The target is human StAR-related lipid transfer protein 7, mitochondrial (STARD7).

Target sequence: FQSSGVQHHPPEPKAQTEGNEDSEGKEQRWEMVMDKKHFKLWRRPITGTHLYQYRVFGTYTDVTPRQFFNVQLDTEYRKKWDALVIKLEVIERDVVSGSEVLHWVTHFPYPMYSRDYVYVRRYSVDQENNMMVLVSRAVEHPSVPESPEFVRVRSYESQMVIRPHKSFDENGFDYLLTYSDNPQTVFPRYCVSWMVSSGMPDFLEKLHMATLKAKN

Starting antibody Fv, with heavy (HC) and light (LC) chains each numbered sequentially: VH: QVQLQESGPGLVKPSETLSLTCTVSGGSISRYYWTWIRQPPGKGLEWIGYIHQENYTRYNPSLKSRATISVDTSKNQFSLKLSSVTAADTAVYYCAREGLPHDFMYFDSWGQGTLVTVSS VL: AIQMTQSPSSLSASVGDRVTITCRASQDIFNYLSWYQQKPGKAPKLLIYKASSLQSGVPSRFAGRGSGTDFTLTISSLQPEDFATYYCLQDNIHPNTFGQGTKVEIK

Predicted structure:
Amino acid sequence: FQSSGVQHHPPEPKAQTEGNEDSEGKEQRWEMVMDKKHFKLWRRPITGTHLYQYRVFGTYTDVTPRQFFNVQLDTEYRKKWDALVIKLEVIERDVVSGSEVLHWVTHFPYPMYSRDYVYVRRYSVDQENNMMVLVSRAVEHPSVPESPEFVRVRSYESQMVIRPHKSFDENGFDYLLTYSDNPQTVFPRYCVSWMVSSGMPDFLEKLHMATLKAKN
Amino acid sequence: QVQLQESGPGLVKPSETLSLTCTVSGGSISRYYWTWIRQPPGKGLEWIGYIHQENYTRYNPSLKSRATISVDTSKNQFSLKLSSVTAADTAVYYCAREGLPHDFMYFDSWGQGTLVTVSS
Amino acid sequence: AIQMTQSPSSLSASVGDRVTITCRASQDIFNYLSWYQQKPGKAPKLLIYKASSLQSGVPSRFAGRGSGTDFTLTISSLQPEDFATYYCLQDNIHPNTFGQGTKVEIK
């Protein structure tokens, strides 16, 4: 079945005037906040909050797209390389459709309480369009009620599209990640700043390093 | 200890191509990001661009149409060519090494610099 | 490109003085800032990276502070070898850009 989540690209800042005057023109303005060696990061406001949707365009030339894809799916390996993870469990799994429901509990920087997520993910390798796709969004699940230990995140969406430079099994690819996270109720403005300055870049770096280690 | 040394002509005529080479000793060129930076006499520093793994380059947009950075791994050297030079390109040119790939870019090793004068 | 503005452009100080140099970015660069020292006729030398991390071999009298748009380099007790020009560099948004420099002179 067709995935609706594979189409977004952030507008380039220097060409924004042509893209920003679409008929829908509302709050959809992307601001570039980083342009680093391996990735660019944009953000745009989420209406009615002080939070942002984020978009990353990144490139790696030293690992394969299949390795990068598989490392993100491997929950046991994720717990080994991502020190922020407190818990990451598959709650339900439909191997035919590739859909899974997960419970993810993660540290946030002191003094913030740890957050937990219940989300469905789906992933696919699209041979015809030469890409790999990972899509996740927050859901509710009866087996995982809210806990007073953690702040439940109810509005979470993530989409990543991976495009090889050559093939899925040769080094080199680009990826586009769109991510939004509204951890509800109390999210101080310094934590929004932390997300950009440390949270996202550190995650991307650790994911890259974990992918390199899995390759060897 | 890695050491970098710039070499090339000290005088270049307007409209010609400035060509410099940085020779790297005490380490392999194939691991790092290698950078050119320049400084007009009595003025501040300007980042030119870098090269990584022979063909991964980025350039300052102000110089992108004229600058080319390349690597010769067999000689452990990397080079800068800057075409169509004018007097504004007169500067001390430095080669520099960036740390291994990470989120930060800082220059932990520099060559001594070479003055290139653009004059008719 | 991100503009990096240093102040003052120059200052005069005596050995033993506490010296503070500021660097301001035209937009948020988080902690993607480094400081360099340059003596006449010599290449720049890295002092501070990640806004506040001291490079190996650099004396502890040098300290970097700040995040966002406002950064400082402080020399707690100026020594004769510290008379030089100091530059900040941002690496958050391509292209990397240096501040215009701050010259520290002997009084």

All structures and changes in binding described here are computed predictions, not measurements.

The first mutant carries HC H52F in CDR-H2, where His52 has no stable contact with the target. Its predicted binding resembles that of the starting design, which is kept. Phe52 only grazes target Thr61 and Asp62, and HC Tyr33 loses its hydrogen bond to target His38. A nonpolar ring seems to offer this polar loop little.

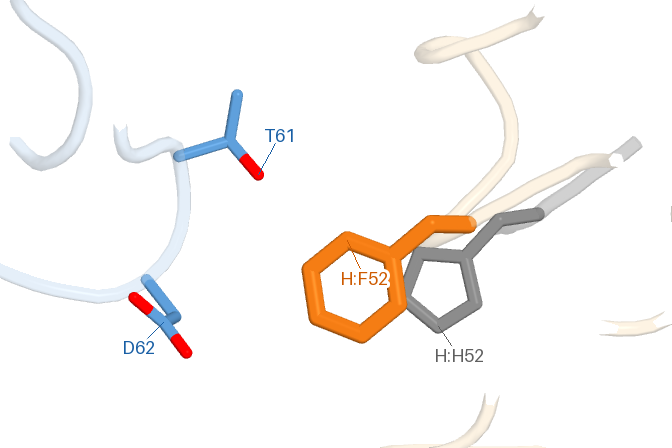
HC H52F beside target Thr61 and Asp62, with the old side chain in gray, the new one in orange and target residues in blue. Only one of the repeated predictions is pictured each time, with dashes for its possible hydrogen bonds; the description keeps to bonds found in a majority of the models.

Consider HC H52M, which replaces the same unengaged histidine with a flexible side chain. Relative to the starting design, predicted affinity is neither raised nor lowered, so His52 stays. Met52 also finds no lasting partner, which probably explains why little changes.

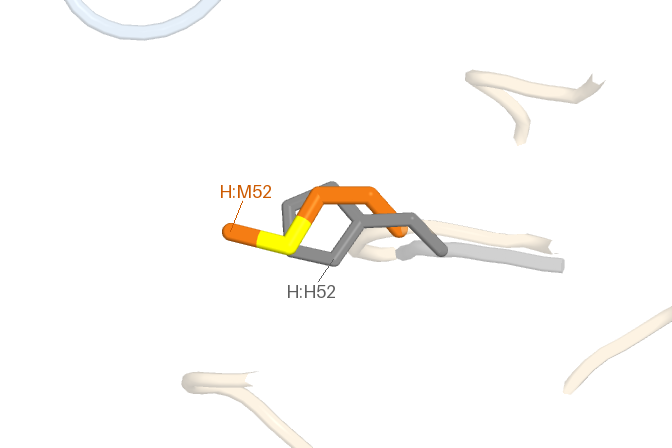
HC H52M, with no target residue near enough to be drawn.

LC F30S removes a CDR-L1 ring that rests against target Met34 on a strand and Val196 and Ser197 on a helix. Here's the takeaway: predicted binding deteriorates sharply, and Phe30 stays. With serine, the binder cannot be placed reliably on the target. A small polar side chain probably cannot cover this largely hydrophobic patch.

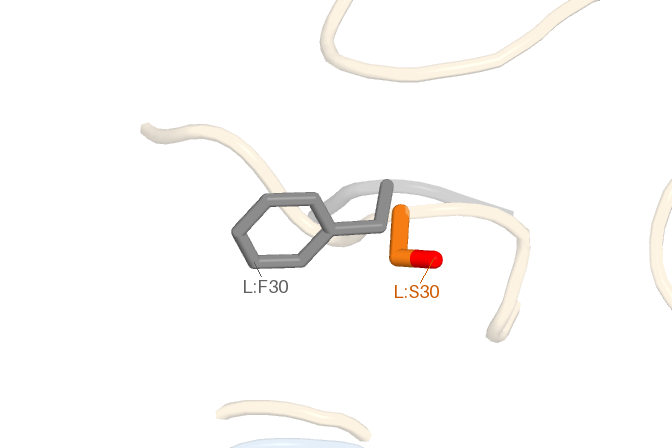
LC F30S, with the old binder overlaid on the new pose and no target residue near enough to be drawn.

HC H52Y puts a phenol in place of His52, which has no regular partner. With this substitution, the binder is predicted to bind more strongly, and it becomes the best design so far. Tyr52 lies against target Asp62 and hydrogen-bonds to it. Since neither phenylalanine nor methionine helps here, the gain likely comes from a hydroxyl held far enough out to reach the aspartate.

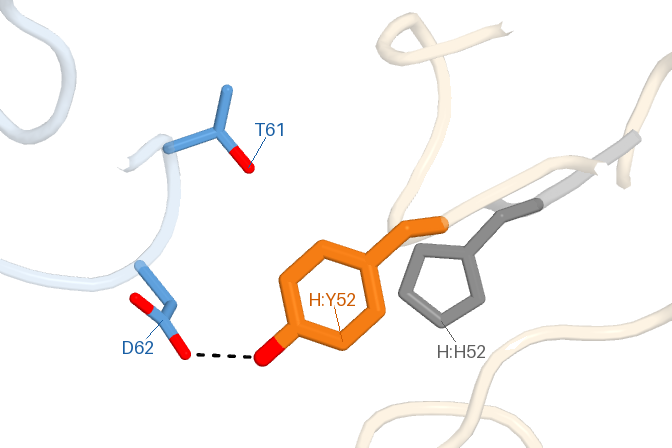
HC H52Y beside target Thr61 and Asp62.

HC E98M changes a CDR-H3 glutamate that lies along target Lys37 and forms a salt bridge with it. Per the model, binding moves steeply downward from the best design so far, and Glu98 is retained. No dependable bound arrangement emerges. Methionine is similar in length but uncharged, suggesting that the charge pairing with target Lys37 is what matters.

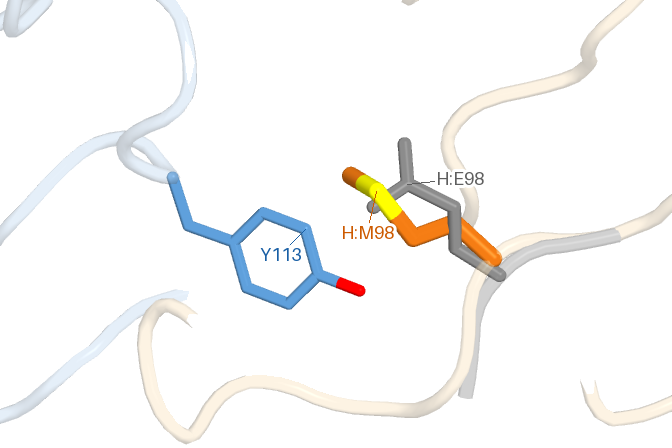
HC E98M with target Tyr113, the old binder overlaid on the new pose.

HC P101M replaces a CDR-H3 proline that sits against Glu205 of the target helix. Honestly, this mutant looks like a wash in the prediction, and it is set aside. Met101 contacts target His38 and Tyr60 instead, while HC His102 picks up target Glu205 but loses its backbone hydrogen bond to target Lys37. The gains and losses may simply cancel.

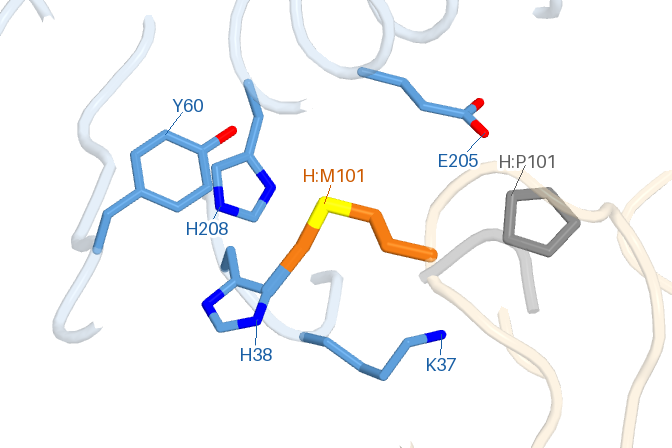
HC P101M among target Lys37, His38, Tyr60, Glu205 and His208.

LC I93N alters a CDR-L3 isoleucine that touches target Val33 and Met34. Computed binding resembles that of the best design so far, so Ile93 remains. Asn93 leans on target Asp35. Elsewhere, HC Arg31 gains a salt bridge to target Asp62 and HC Tyr33 lets go of target His38. The hydrophobic side chain at LC position 93 appears dispensable, though these shifts could mask a cost.

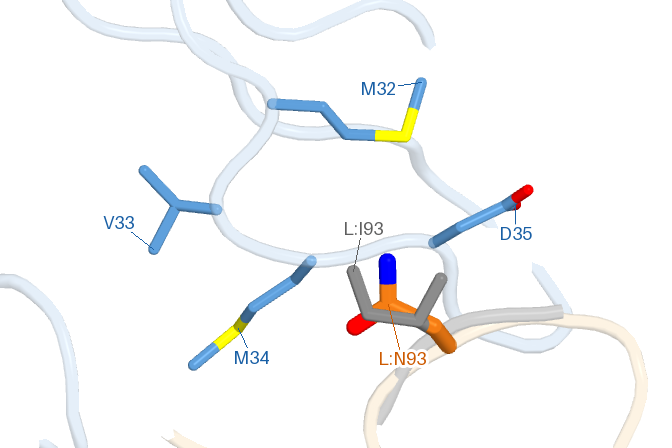
LC I93N beside target Met32, Val33, Met34 and Asp35.

Consider HC P101Y, at the proline that rests on target Glu205. Predicted affinity is raised, and this mutant, which also carries HC Tyr52, becomes the best design so far. Tyr101 itself only brushes target Lys37, but HC His102 now meets target Glu205 and LC Tyr32 hydrogen-bonds to the backbone of target Ser197. The ring's own contacts do not explain the gain. It may settle the loop in a way that methionine does not.

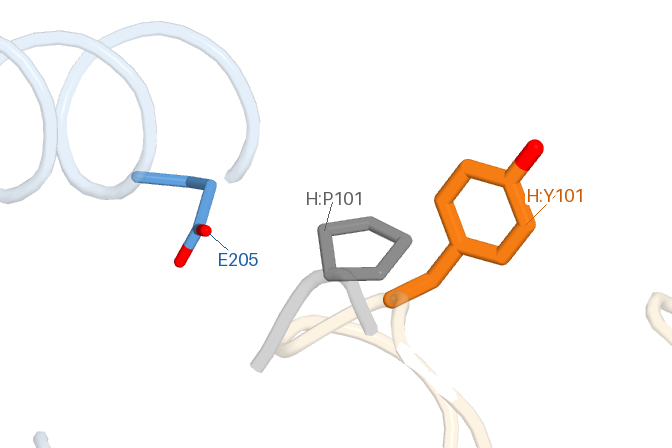
HC P101Y beside target Glu205.

The next mutant combines LC N92R and LC I93K. Asn92 hydrogen-bonds to the backbone of target Val33 and Asp35 and touches Met34, while Ile93 lies along the same stretch. The takeaway is that modelled binding deteriorates greatly, and neither substitution is kept. Arg92 preserves those hydrogen bonds and Lys93 adds one to the backbone of target Met32, but HC Tyr56 loses its packing against target Lys37 and His38. Extra bulk or positive charge near this lysine-bearing loop may shift the binder, though neither substitution can be blamed alone.

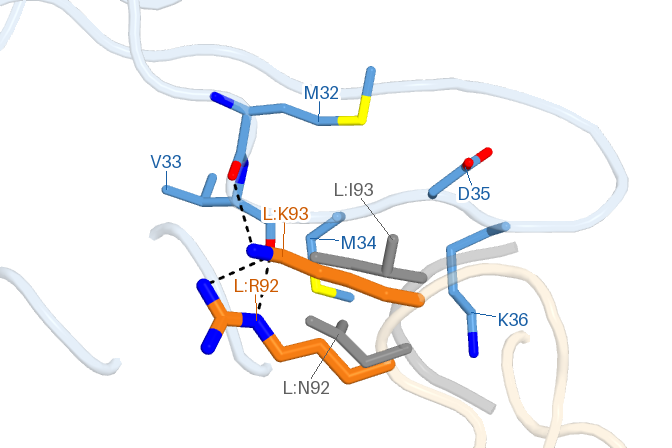
LC N92R and I93K along target Met32 to Lys36.

LC N92H, I93L and N96Q change the same pair along target Val33 to Asp35, plus Asn96, which has no consistent target contact. Edited this way, the binder is expected to bind far less strongly than the best design so far, and the set is dropped. His92 keeps the backbone hydrogen bonds, Leu93 meets target Met32 and Met34, and Gln96 skims target Asp35. HC Tyr52 and Tyr56 both lose their packing on target His38. This mutant and the previous one each enlarge LC residue 92, hinting at limited room, but that position is not tested alone.

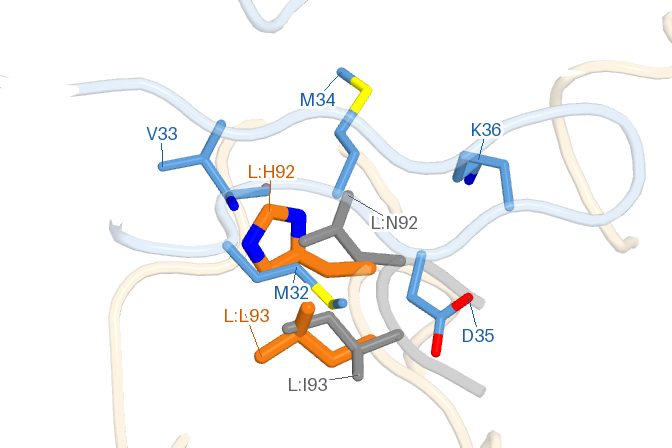
LC N92H and I93L along target Met32 to Lys36.

HC Q53R, HC R58N and LC N96S come together. Gln53 lightly touches target Asp62, and Asn96 has no settled partner. Arg58 forms a salt bridge with target Asp35 and a hydrogen bond to the Lys36 backbone, while sitting near the like-charged target Lys40. Per the model, binding moves downward, and the best design so far stands. Arg53 still hardly reaches target Asp62, and neither Asn58 nor Ser96 engages the target. Losing the Arg58 salt bridge is a plausible cause, although HC Tyr52 also loses its hydrogen bond to target Asp62 and the substitutions are not separated.

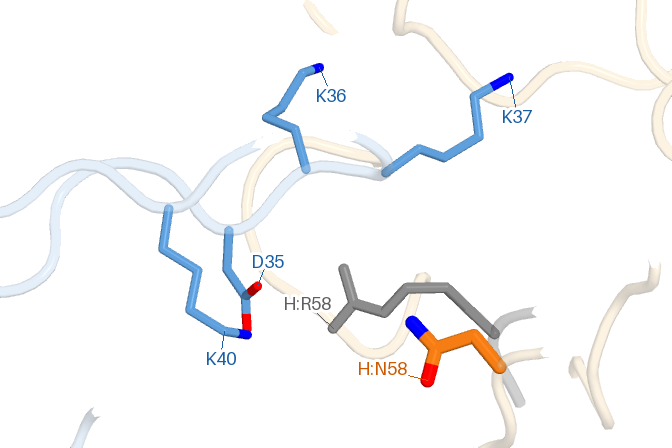
HC R58N with target Asp35, Lys36, Lys37 and Lys40.

Another mutant joins HC L100Y with LC Y32W and LC N96D. Leu100 and Asn96 make no persistent target contact, while Tyr32 lies against target Met34 and Lys36 and hydrogen-bonds to the Ser197 backbone. In the prediction, this looks like a slight improvement, and it becomes the best design so far. Tyr100 settles against target His38 and Met209 and hydrogen-bonds to His208. Trp32 keeps the old packing and reaches target Pro201, LC Lys50 takes over the bond to target Ser197, and Asp96 stays unengaged. The larger rings may help span the target's loop and helix, but the credit belongs to the set.

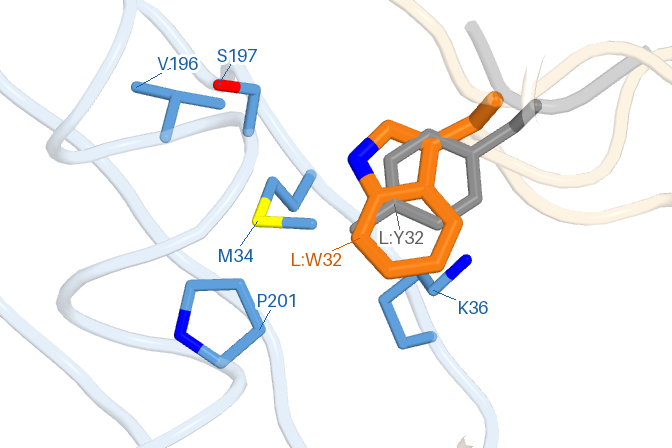
LC Y32W among target Met34, Lys36, Val196, Ser197 and Pro201.

HC H102K replaces a CDR-H3 histidine in glancing contact with target Asp202, Glu205 and Lys206. Predicted binding by this variant resembles that of the best design so far, so His102 is kept. Lys102 forms a salt bridge with target Asp202 but also approaches target Lys206. Attraction and repulsion probably offset each other on this mixed-charge helix face.

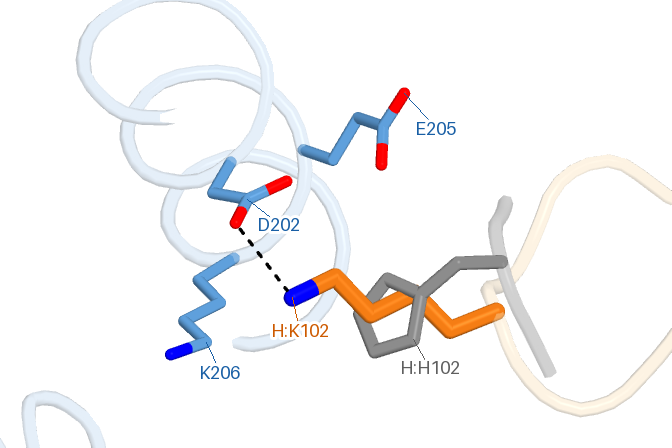
HC H102K beside target Asp202, Glu205 and Lys206.

Consider HC Y33Q in CDR-H1, where Tyr33 presses against target Lys37 and His38 and hydrogen-bonds to the latter. Relative to the best design so far, predicted affinity is lowered, and Tyr33 stays. Gln33 retains only the contact with target Lys37. HC Tyr50 and Tyr56 lose their hydrogen bonds to that lysine's backbone, and HC Tyr52 switches its bond from target Asp62 to His38. The ring seems to help organize its neighbors around the target loop.

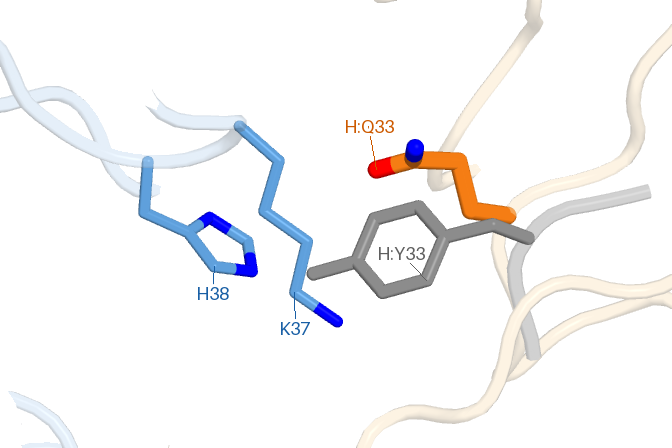
HC Y33Q beside target Lys37 and His38.

The best design overall carries HC H52Y, L100Y and P101Y with LC Y32W and N96D. Its predicted binding is far better than that of the starting design, and its interface is modelled with confidence.

Final sequence: VH: QVQLQESGPGLVKPSETLSLTCTVSGGSISRYYWTWIRQPPGKGLEWIGYIYQENYTRYNPSLKSRATISVDTSKNQFSLKLSSVTAADTAVYYCAREGYYHDFMYFDSWGQGTLVTVSS VL: AIQMTQSPSSLSASVGDRVTITCRASQDIFNWLSWYQQKPGKAPKLLIYKASSLQSGVPSRFAGRGSGTDFTLTISSLQPEDFATYYCLQDNIHPDTFGQGTKVEIK

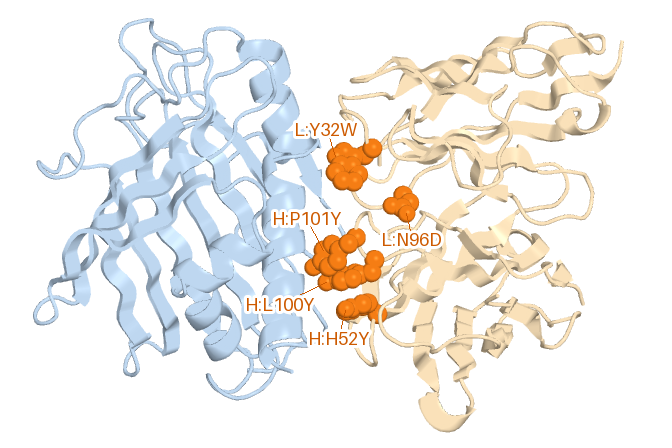
The final complex, with the target in pale blue, the binder in pale orange and side chains that differ from the start as orange spheres.

The predictions favor a binder that surrounds the target loop from Lys36 to His38 with complementary charges and aromatic rings. Acidic HC Glu98 and LC Asp91 pair with target Lys37 and Lys36, respectively, and basic HC Arg58 pairs with the adjacent target Asp35. HC Tyr33, Tyr50 and Tyr56 supply packing and hydrogen bonds, while HC position 52 does best with a tyrosine that reaches target Asp62. LC Asn92 and His94 hold the neighboring target strand through its backbone.

Toward the target helix, the models favor large rings. LC Phe30 and Trp32 cover the hydrophobic surface around target Val33, Met34, Val196 and Pro201, and in the final complex HC Tyr100 and Tyr101 both engage target His208 and Met209. The predictions argue against swapping the rings at LC 30 or HC 33 for smaller polar side chains, or removing the charge at HC 98. Less certainly, because those mutants carry several substitutions, they also disfavor losing HC Arg58 or enlarging LC Asn92.